Substitutions in a minibinder for a Clonostachys lumazine-binding protein

The target was a lumazine-binding protein from Clonostachys, possibly a single domain of it.

Target sequence: MTSNAKPIPTAEYDAVIAAAQHYFDSLKKADRGLLEDAFHEDATMTGWFLNGTLSKGSYRDLYGYYKAYGPAVDIKARADVIGMTPTTAVVRAEMEGTPDNPYVDFLTLIKVDGKWKIISKVFHAYEKQ

Starting binder, 81 residues: SEEERIEEEIRLLGIFAAHAAEKIREAEEDEEVDVDEAKDDVLALYYKLNKKFTNPLLISILQSLHESAIFLLEEIKRRKQ

Co-folded model of the target and the binder:
């Protein structure tokens, strides 16, 4: 006997996108509270700066980014869920209009106590057009 | 010229080093200084200056200065607990 049940309901995809939206809203407003809502406390952020150095550390490094650049008032952002299980997700996040340069992030999320939180951000920085 | 660009990047290294040293000194000397805010201030200048560098050795020096400053501030935070 086999189960043909739908393993992931659409509401779970919506919840993952909502977590990513909190992150985009945090960038738009330079808002630490929205950032903390989106990210797990232990979350990391890693990626190459345009000058070829590797950024690594806590997602809280974005507090310094917000101090340096302020709100991304013109941000255009898109999130696509490219992987899902009941407790994990992968999101491709496209971001243009950020004050320094555009980015694409691969966000890994984990479900903790019924809430989706970003646990890892791996990013690529693109040259500004 | 290449020489003018290198001289400017060395000058920017000096600005960053002075900024980081000031934040470390303030955090060491004053129990009321928020060490997390000091770290954010160091990182903010790092973000602004990092993109201005092209020379690979000077980029490496800037990154090492930044990492050392963050390490020292974390150590100060731990001692204040």
């Amino acid at each position: 006997m086999t189960s043909n049940a739908k393993p992931i309901p659409t509401a779970e995809y919506d919840a993952v996108i909502a977590a990513a939206q909190h992150y985009f809203d945090s960038l738009k407003k330079a808002d630490r509270g929205l950032l903390e809502d989106a990210f797990h406390e232990d979350a990391t952020m890693t990626g190459w700066f345009l000058n070829g150095t590797l950024s690594k550390g806590s997602y809280r490094d974005l507090y310094g980014y917000y101090k340096a650049y302020g709100p991304a008032v013109d941000i255009k952002a898109r999130a696509d869920v490219i992987g899902m299980t009941p407790t994990t997700a992968v999101v491709r996040a496209e971001m243009e209009g950020t004050p320094d340069n555009p980015y694409v992030d691969f966000l890994t999320l984990i479900k903790v106590d019924g809430k989706w939180k970003i646990i890892s951000k791996v990013f690529h920085a693109y040259e500004k057009q | 010229s290449e020489e003018e660009r290198i001289e400017e990047e060395i000058r920017l290294l000096g600005i960053f080093a002075a900024h980081a040293a000031e934040k470390i000194r303030e955090a060491e000397e004053d129990e009321e200084v928020d060490v997390d805010e000091a770290k954010d201030d160091v990182l903010a200048l790092y973000y602004k200056l990092n993109k201005k560098f092209t020379n690979p050795l000077l980029i490496s020096i800037l990154q090492s200065l930044h990492e050392s400053a963050i390490f020292l501030l974390e150590e100060i935070k731990r001692r204040k607990q």

The site on the target combined a helical face (Arg32, Arg60, Asp61, Tyr63, Gly64, Tyr65, Lys67, Ala68, Tyr69) with strand residues (Met45, Phe49, Gly52, Thr53, Leu54, Lys56) and Asn51 in a loop. The binder met it mainly with its second helix, helped by its third. All structures and binding outcomes here were computed predictions, not measurements.

Step 1. Phenylalanine went in place of Tyr46, a second-helix residue that rested against the target's Phe49. The modelled interface improved, and the substitution was kept. The new ring still met Phe49, although the binder's Asn50 no longer did. Tyrosine's hydroxyl had shown no hydrogen bond to the target, so a purely nonpolar ring probably suited this aromatic neighbor better.

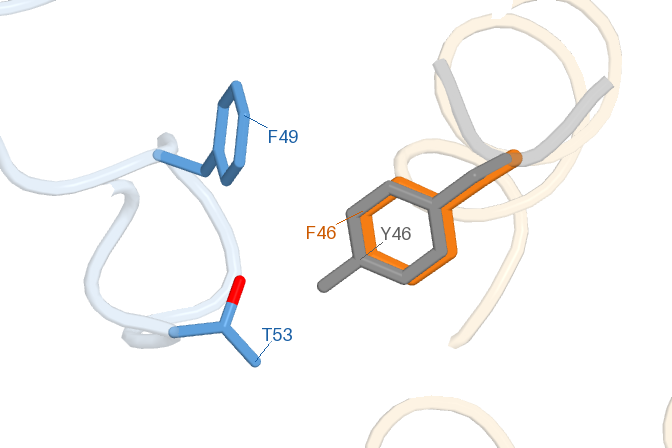
Phenylalanine in place of Tyr46 near the target's Phe49 and Thr53, with the old side chain gray, the new one orange and target residues blue. In every panel, a dashed line is a polar contact in that particular model; the text counts only contacts that most of the models share.

Step 2. The third helix received leucine in place of Ile59, which lay against the target's Asn51 and Thr53. This variant scored below the running best and was dropped. Leucine reached the same two residues, so the contacts did not explain the difference; its branching, one carbon farther from the backbone, may have fitted less well.

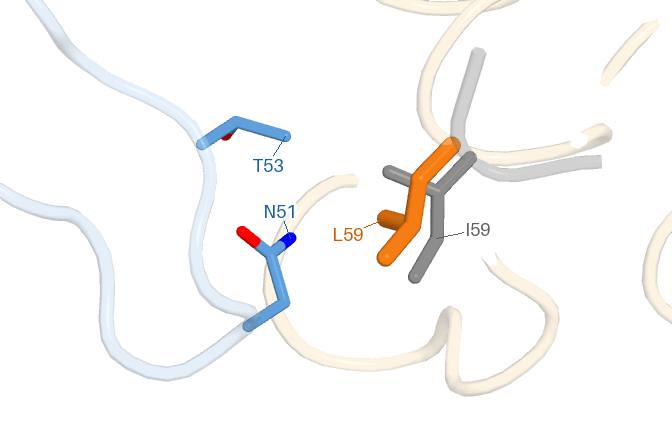
Leucine in place of Ile59, with the target's Asn51 and Thr53.

Step 3. Arginine in place of Glu37 was paired with tyrosine in place of Phe53. Glu37, on the second helix, had formed salt bridges with the target's Arg32 and Lys67, while Phe53, in a loop, only grazed the target's Asn51. The calculation strongly disfavored the pair and found no reliable binding arrangement. Losing an acid and adding a positive charge beside two basic residues was a plausible cause, though the tyrosine may have contributed.

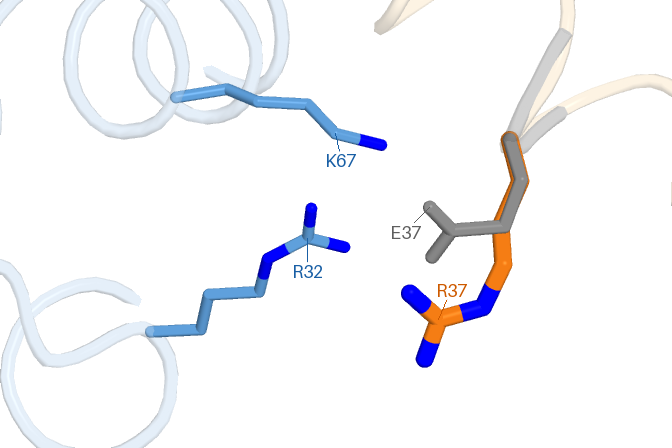
Arginine in place of Glu37, with the target's Arg32 and Lys67.

Step 4. Phenylalanine was put in place of both His19 and Asp40. His19, on the first helix, had no lasting target contact; Asp40, on the second, formed a salt bridge with the target's Arg32 and lay against its Tyr63 and Lys67. The result was a far better predicted binder, and both substitutions were carried forward. Phe40 gave up the salt bridge and nestled against the target's Arg60, Tyr63 and Lys67, whose ring and long aliphatic stems could plausibly cradle an aromatic group. Phe19 stayed off the interface, but an indirect contribution could not be excluded.

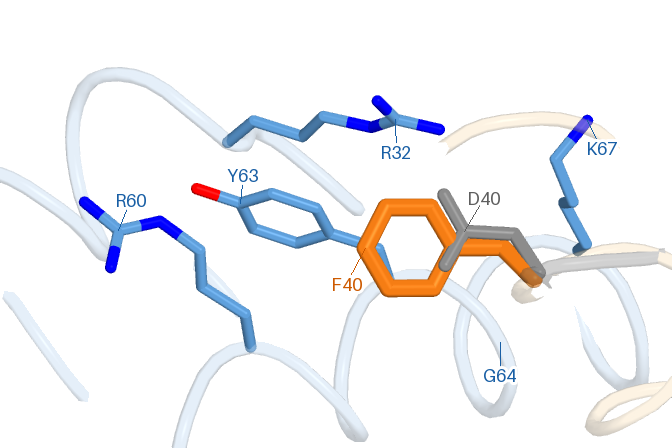
Phenylalanine in place of Asp40, with the target's Arg32, Arg60, Tyr63, Gly64 and Lys67.

Step 5. The second helix took tryptophan in place of Asp41 and glutamine in place of Asn50. Asp41 had leaned on the target's Lys67 in a salt bridge, and Asn50 had hydrogen-bonded to the target's Asn51 and Thr53. The variant scored far below the running best, and its placement was uncertain. Removing the charge pair, lengthening a well-positioned amide, or both could have been responsible.

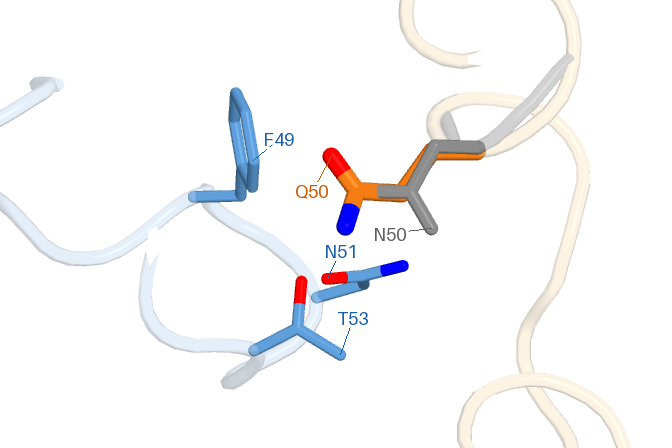
Glutamine in place of Asn50, overlaid on the earlier design's pose, with the target's Phe49, Asn51 and Thr53.

Step 6. The third helix was given valine in place of Ile59, which touched the target's Asn51 and Thr53, and lysine in place of Leu72, which had no regular target contact. The modelled interface was essentially unchanged in quality, and the running best stood. Val59 reached only Asn51, Lys72 found no partner, and the binder's Lys51 lost its hydrogen bond to the target's Tyr69. The lost contacts seemed to matter little, unless something offset them.

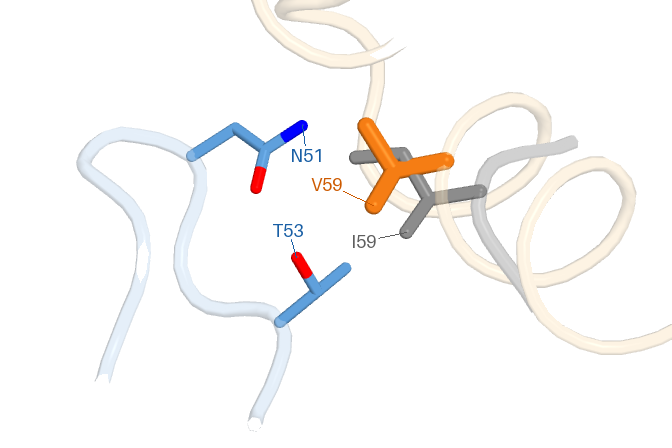
Valine in place of Ile59, with the target's Asn51 and Thr53.

Step 7. Tyrosine in place of Glu37 came with isoleucine in place of Asn50. The old residues had supplied, respectively, salt bridges to the target's Arg32 and Lys67 and hydrogen bonds to its Asn51 and Thr53. This was a much poorer predicted binder, with no dependable docking. Tyrosine lacks the charge and isoleucine the amide, so two polar anchors were probably lost together.

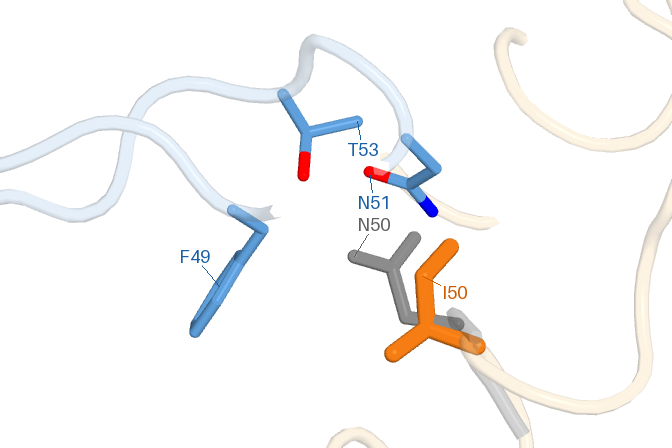
Isoleucine in place of Asn50, with the target's Phe49, Asn51 and Thr53.

Step 8. Four substitutions arrived together: proline in place of Lys51, valine in place of Ile59, aspartate in place of Glu67 and proline in place of Glu74. Lys51, late in the second helix, had hydrogen-bonded to the target's Tyr69, and Ile59 had touched the target's Asn51 and Thr53. The two third-helix glutamates had no persistent partners. The calculation favored the set, which became the running best.

Asp67 formed a salt bridge with the target's Lys56, Pro51 only brushed Tyr69, Val59 kept Asn51 alone, and Pro74 stayed clear. Elsewhere, the binder's Lys39 paired with the target's Asp61, Asn50 settled against the target's Thr53, and the Phe53 backbone bonded to the target's Asn51, while Leu43 left the target's Gly64. The added polar links may have explained the gain, but no single substitution could be credited.

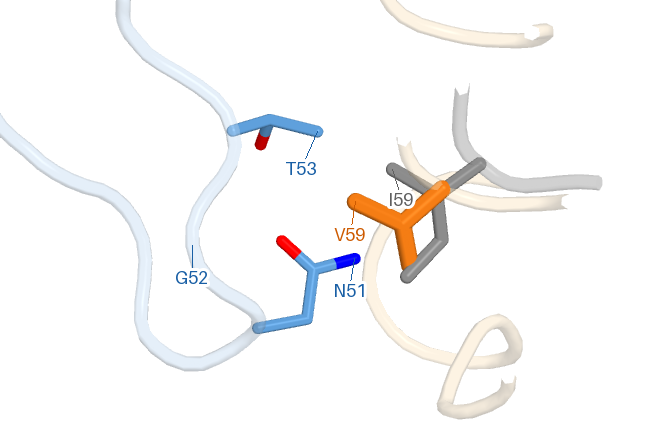
Valine in place of Ile59, with the target's Asn51, Gly52 and Thr53.

Step 9. Glutamine went in place of Asp41, the salt-bridge partner of the target's Lys67, and leucine in place of Gln63. That third-helix glutamine had lain along the target's Thr53 and Leu54, hydrogen-bonding to the Leu54 backbone. The modelled interface deteriorated sharply, leaving no trustworthy pose. A neutral amide cannot form a salt bridge, nor a leucine side chain a hydrogen bond, and either loss may have mattered.

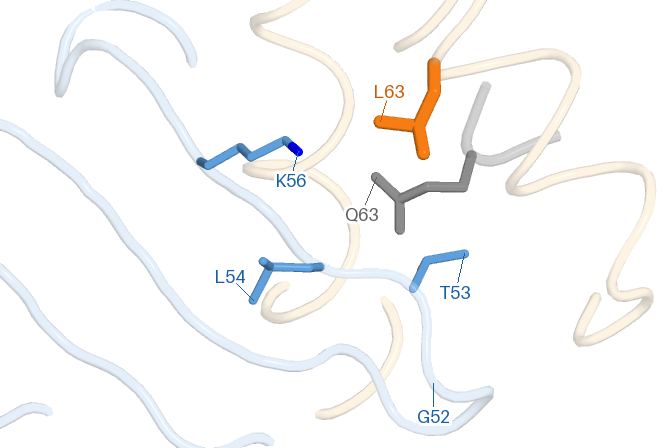
Leucine in place of Gln63, overlaid on the earlier design's pose, with the target's Gly52, Thr53, Leu54 and Lys56.

Step 10. This variant carried tryptophan in place of Phe40, methionine in place of Leu43, tyrosine in place of Lys48 and glutamine in place of Phe53. On the target, Phe40 had touched Arg60, Tyr63 and Lys67; Leu43, Asp61; Lys48, Ala68 and Tyr69; and the Phe53 backbone, Asn51. It scored well below the running best.

Trp40 kept its neighbors and added a hydrogen bond to the target's Arg60 backbone, and Met43 still met Asp61. However, Tyr48 and Gln53 had no stable contacts, and the binder's Asn50, Val59 and Gln63 each lost an interaction with the target's strand and loop region. Those scattered losses apparently outweighed one new bond.

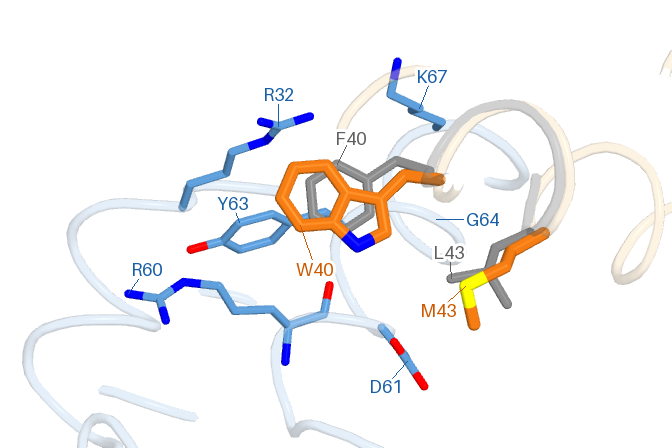
Tryptophan in place of Phe40 and methionine in place of Leu43, with the target's Arg60, Asp61, Tyr63 and Lys67.

Step 11. Leucine in place of Tyr47 accompanied glutamine in place of Phe53, whose backbone bonded to the target's Asn51. Tyr47, on the second helix, had spanned the target's Phe49, Gly64 and Tyr65, with a backbone hydrogen bond to its Tyr69. The pair was heavily disfavored by the calculation, and no convincing complex emerged. Leucine may have been too small to fill the ring's space, though the loop substitution was also a suspect.

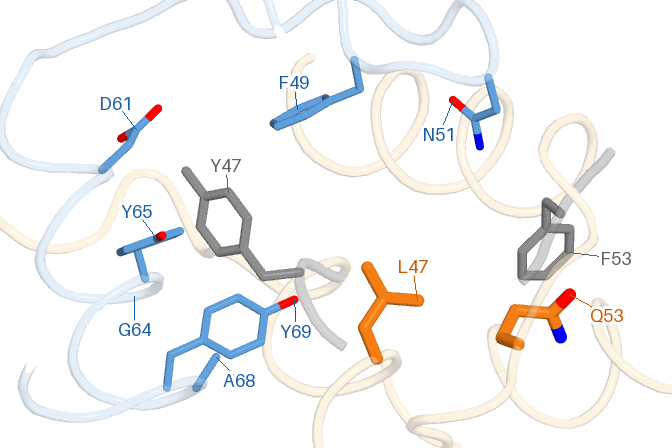
Leucine in place of Tyr47 and glutamine in place of Phe53, overlaid on the earlier design's pose, with the target's Phe49, Asn51, Gly64, Tyr65 and Tyr69.

Step 12. The second helix received isoleucine in place of Leu43, which touched the target's Asp61, and aspartate in place of Ala44, which sat against the target's Gly64, Lys67 and Ala68. The modelled interface deteriorated greatly. Ile43 added a contact with Gly64, and the binder's Tyr47 one with the target's Tyr69, but Asp44 lost Gly64 and made no salt bridge with Lys67. The binder's Asp67 also parted from the target's Lys56, and Asn50 from the target's Thr53 surface. An unpaired charge probably fitted poorly where a methyl group had let the helices lie close.

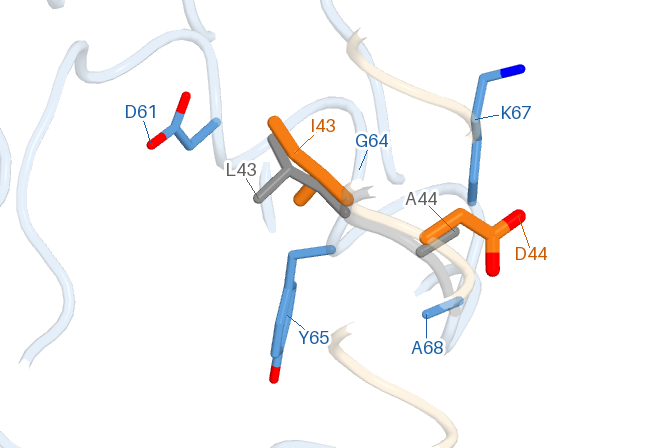
Aspartate in place of Ala44 and isoleucine in place of Leu43, with the target's Asp61, Gly64, Lys67 and Ala68.

Step 13. Methionine went in place of Tyr47, the ring against the target's Phe49, Gly64 and Tyr65, and alanine in place of Asn50, the partner of its Asn51 and Thr53. A far poorer predicted binder resulted. Both positions kept their backbone hydrogen bonds, but Met47 missed Gly64 and Ala50 had no side-chain bonds to offer. The binder's Lys39, Phe53 and Val59 also lost their contacts, although Asp41 gained packing against the target's Lys67. Backbone bonds seemingly could not compensate for the missing ring and amide.

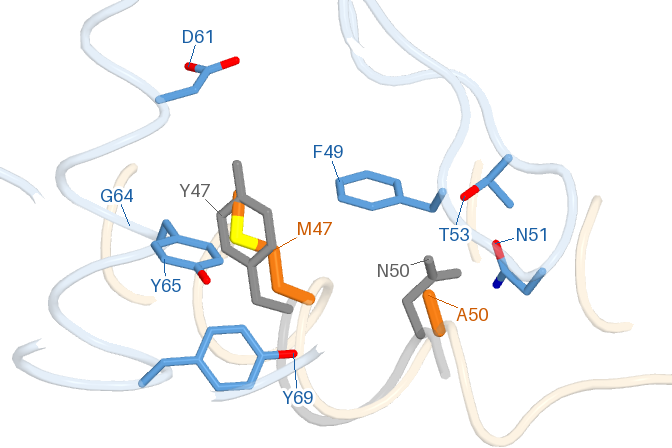
Methionine in place of Tyr47 and alanine in place of Asn50, with the target's Phe49, Asn51, Thr53, Gly64 and Tyr65.

Step 14. The sole substitution was asparagine in place of His66, a third-helix residue with no consistent target contact. The calculation strongly disfavored it. Asn66 made no lasting contact either, yet the binder shifted: Lys39 left the target's Asp61, Phe46 its Phe49, and Asn50 no longer packed against its Thr53. Direct contacts at position 66 could not explain this; histidine may have helped hold the binder's helices in position.

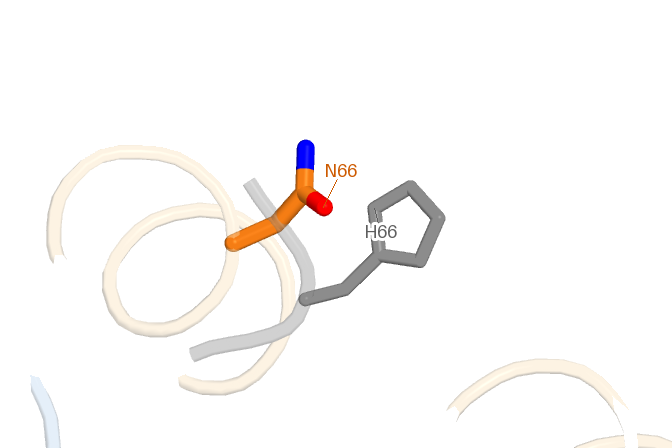
Asparagine in place of His66, with the old binder overlaid on the new pose and no target residue near enough to draw.

Step 15. The variant combined tryptophan in place of Phe46, leucine in place of Phe53, proline in place of Val59 and phenylalanine in place of His66. Phe46 had touched the target's Phe49, Phe53 and Val59 its Asn51, and His66 nothing steadily. It scored below the running best. Trp46 and Pro59 kept their partners and Phe66 gained none, while Leu53 lost the backbone bond to Asn51. The binder's Asn50 traded packing on the target's Thr53 for Phe49, and Asp67 lost its salt bridge. These weakened polar links were a possible cause.

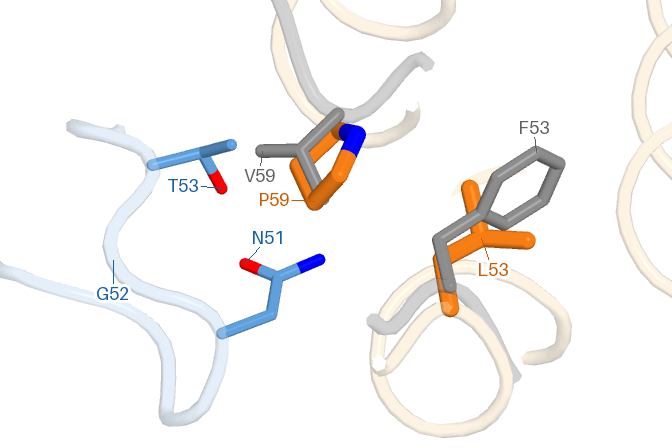
Proline in place of Val59 and leucine in place of Phe53, with the target's Asn51, Gly52 and Thr53.

Step 16. Isoleucine in place of Tyr47 was tried with asparagine in place of Val59. Tyr47 had covered the target's Phe49, Gly64 and Tyr65, and Val59 had touched its Asn51. The variant was a much poorer predicted binder and could not be placed with confidence. A branched aliphatic group was probably an inadequate substitute for the ring, although Asn59 may have shared the blame.

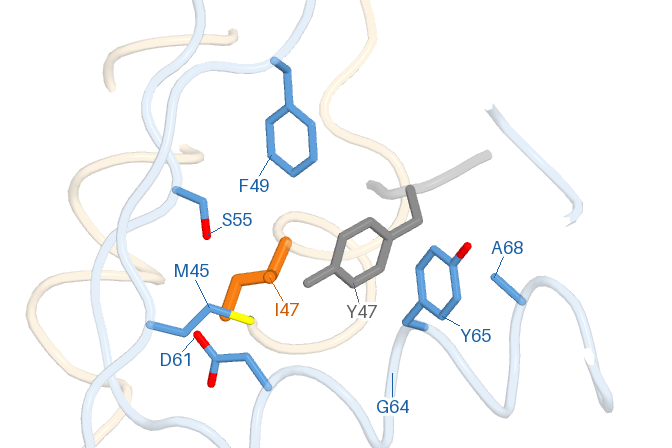
Isoleucine in place of Tyr47, overlaid on the earlier design's pose, with the target's Phe49, Asp61, Gly64, Tyr65 and Ala68.

The overall best design came from step 8. It carried Phe19, Phe40, Phe46, Pro51, Val59, Asp67 and Pro74, scored far above the start, and had a confidently predicted interface.

Final sequence: SEEERIEEEIRLLGIFAAFAAEKIREAEEDEEVDVDEAKFDVLALFYKLNPKFTNPLLVSILQSLHDSAIFLLPEIKRRKQ

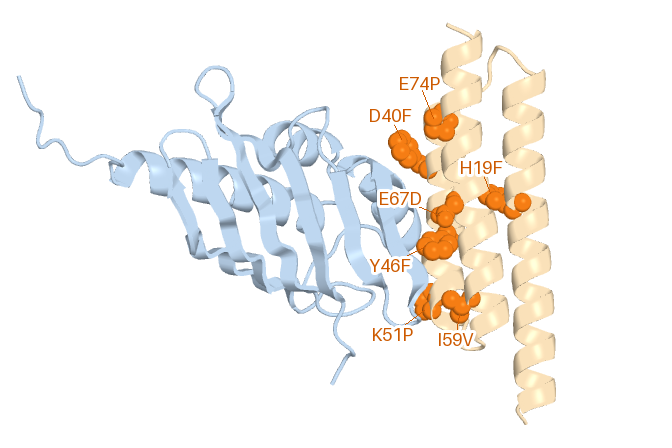
The final complex, with the target pale blue, the binder pale orange and side chains that differ from the start as orange spheres.

Against this target, the predictions favored a second helix bearing three aromatic rings: Phe40 against the target's Arg60, Tyr63 and Lys67, Phe46 against its Phe49, and Tyr47 across its Phe49, Gly64 and Tyr65. Between them, a small Ala44 faced the target's Gly64 and Ala68. The favored design also matched charges, with Glu37 and Asp41 at the target's Arg32/Lys67 patch, Lys39 at its Asp61, and Asp67 at its Lys56. Along the target's strand and loop, it used the amides of Asn50 and Gln63 for hydrogen bonds, and a beta-branched valine or isoleucine at binder position 59.

The predictions argued against leucine at binder position 59 and asparagine at 66, each tested alone. With less certainty, because the substitutions came in groups, they also argued against removing the acids at 37 and 41, putting a charge at 44, losing the ring at 47, or replacing Asn50, Phe53 or Gln63.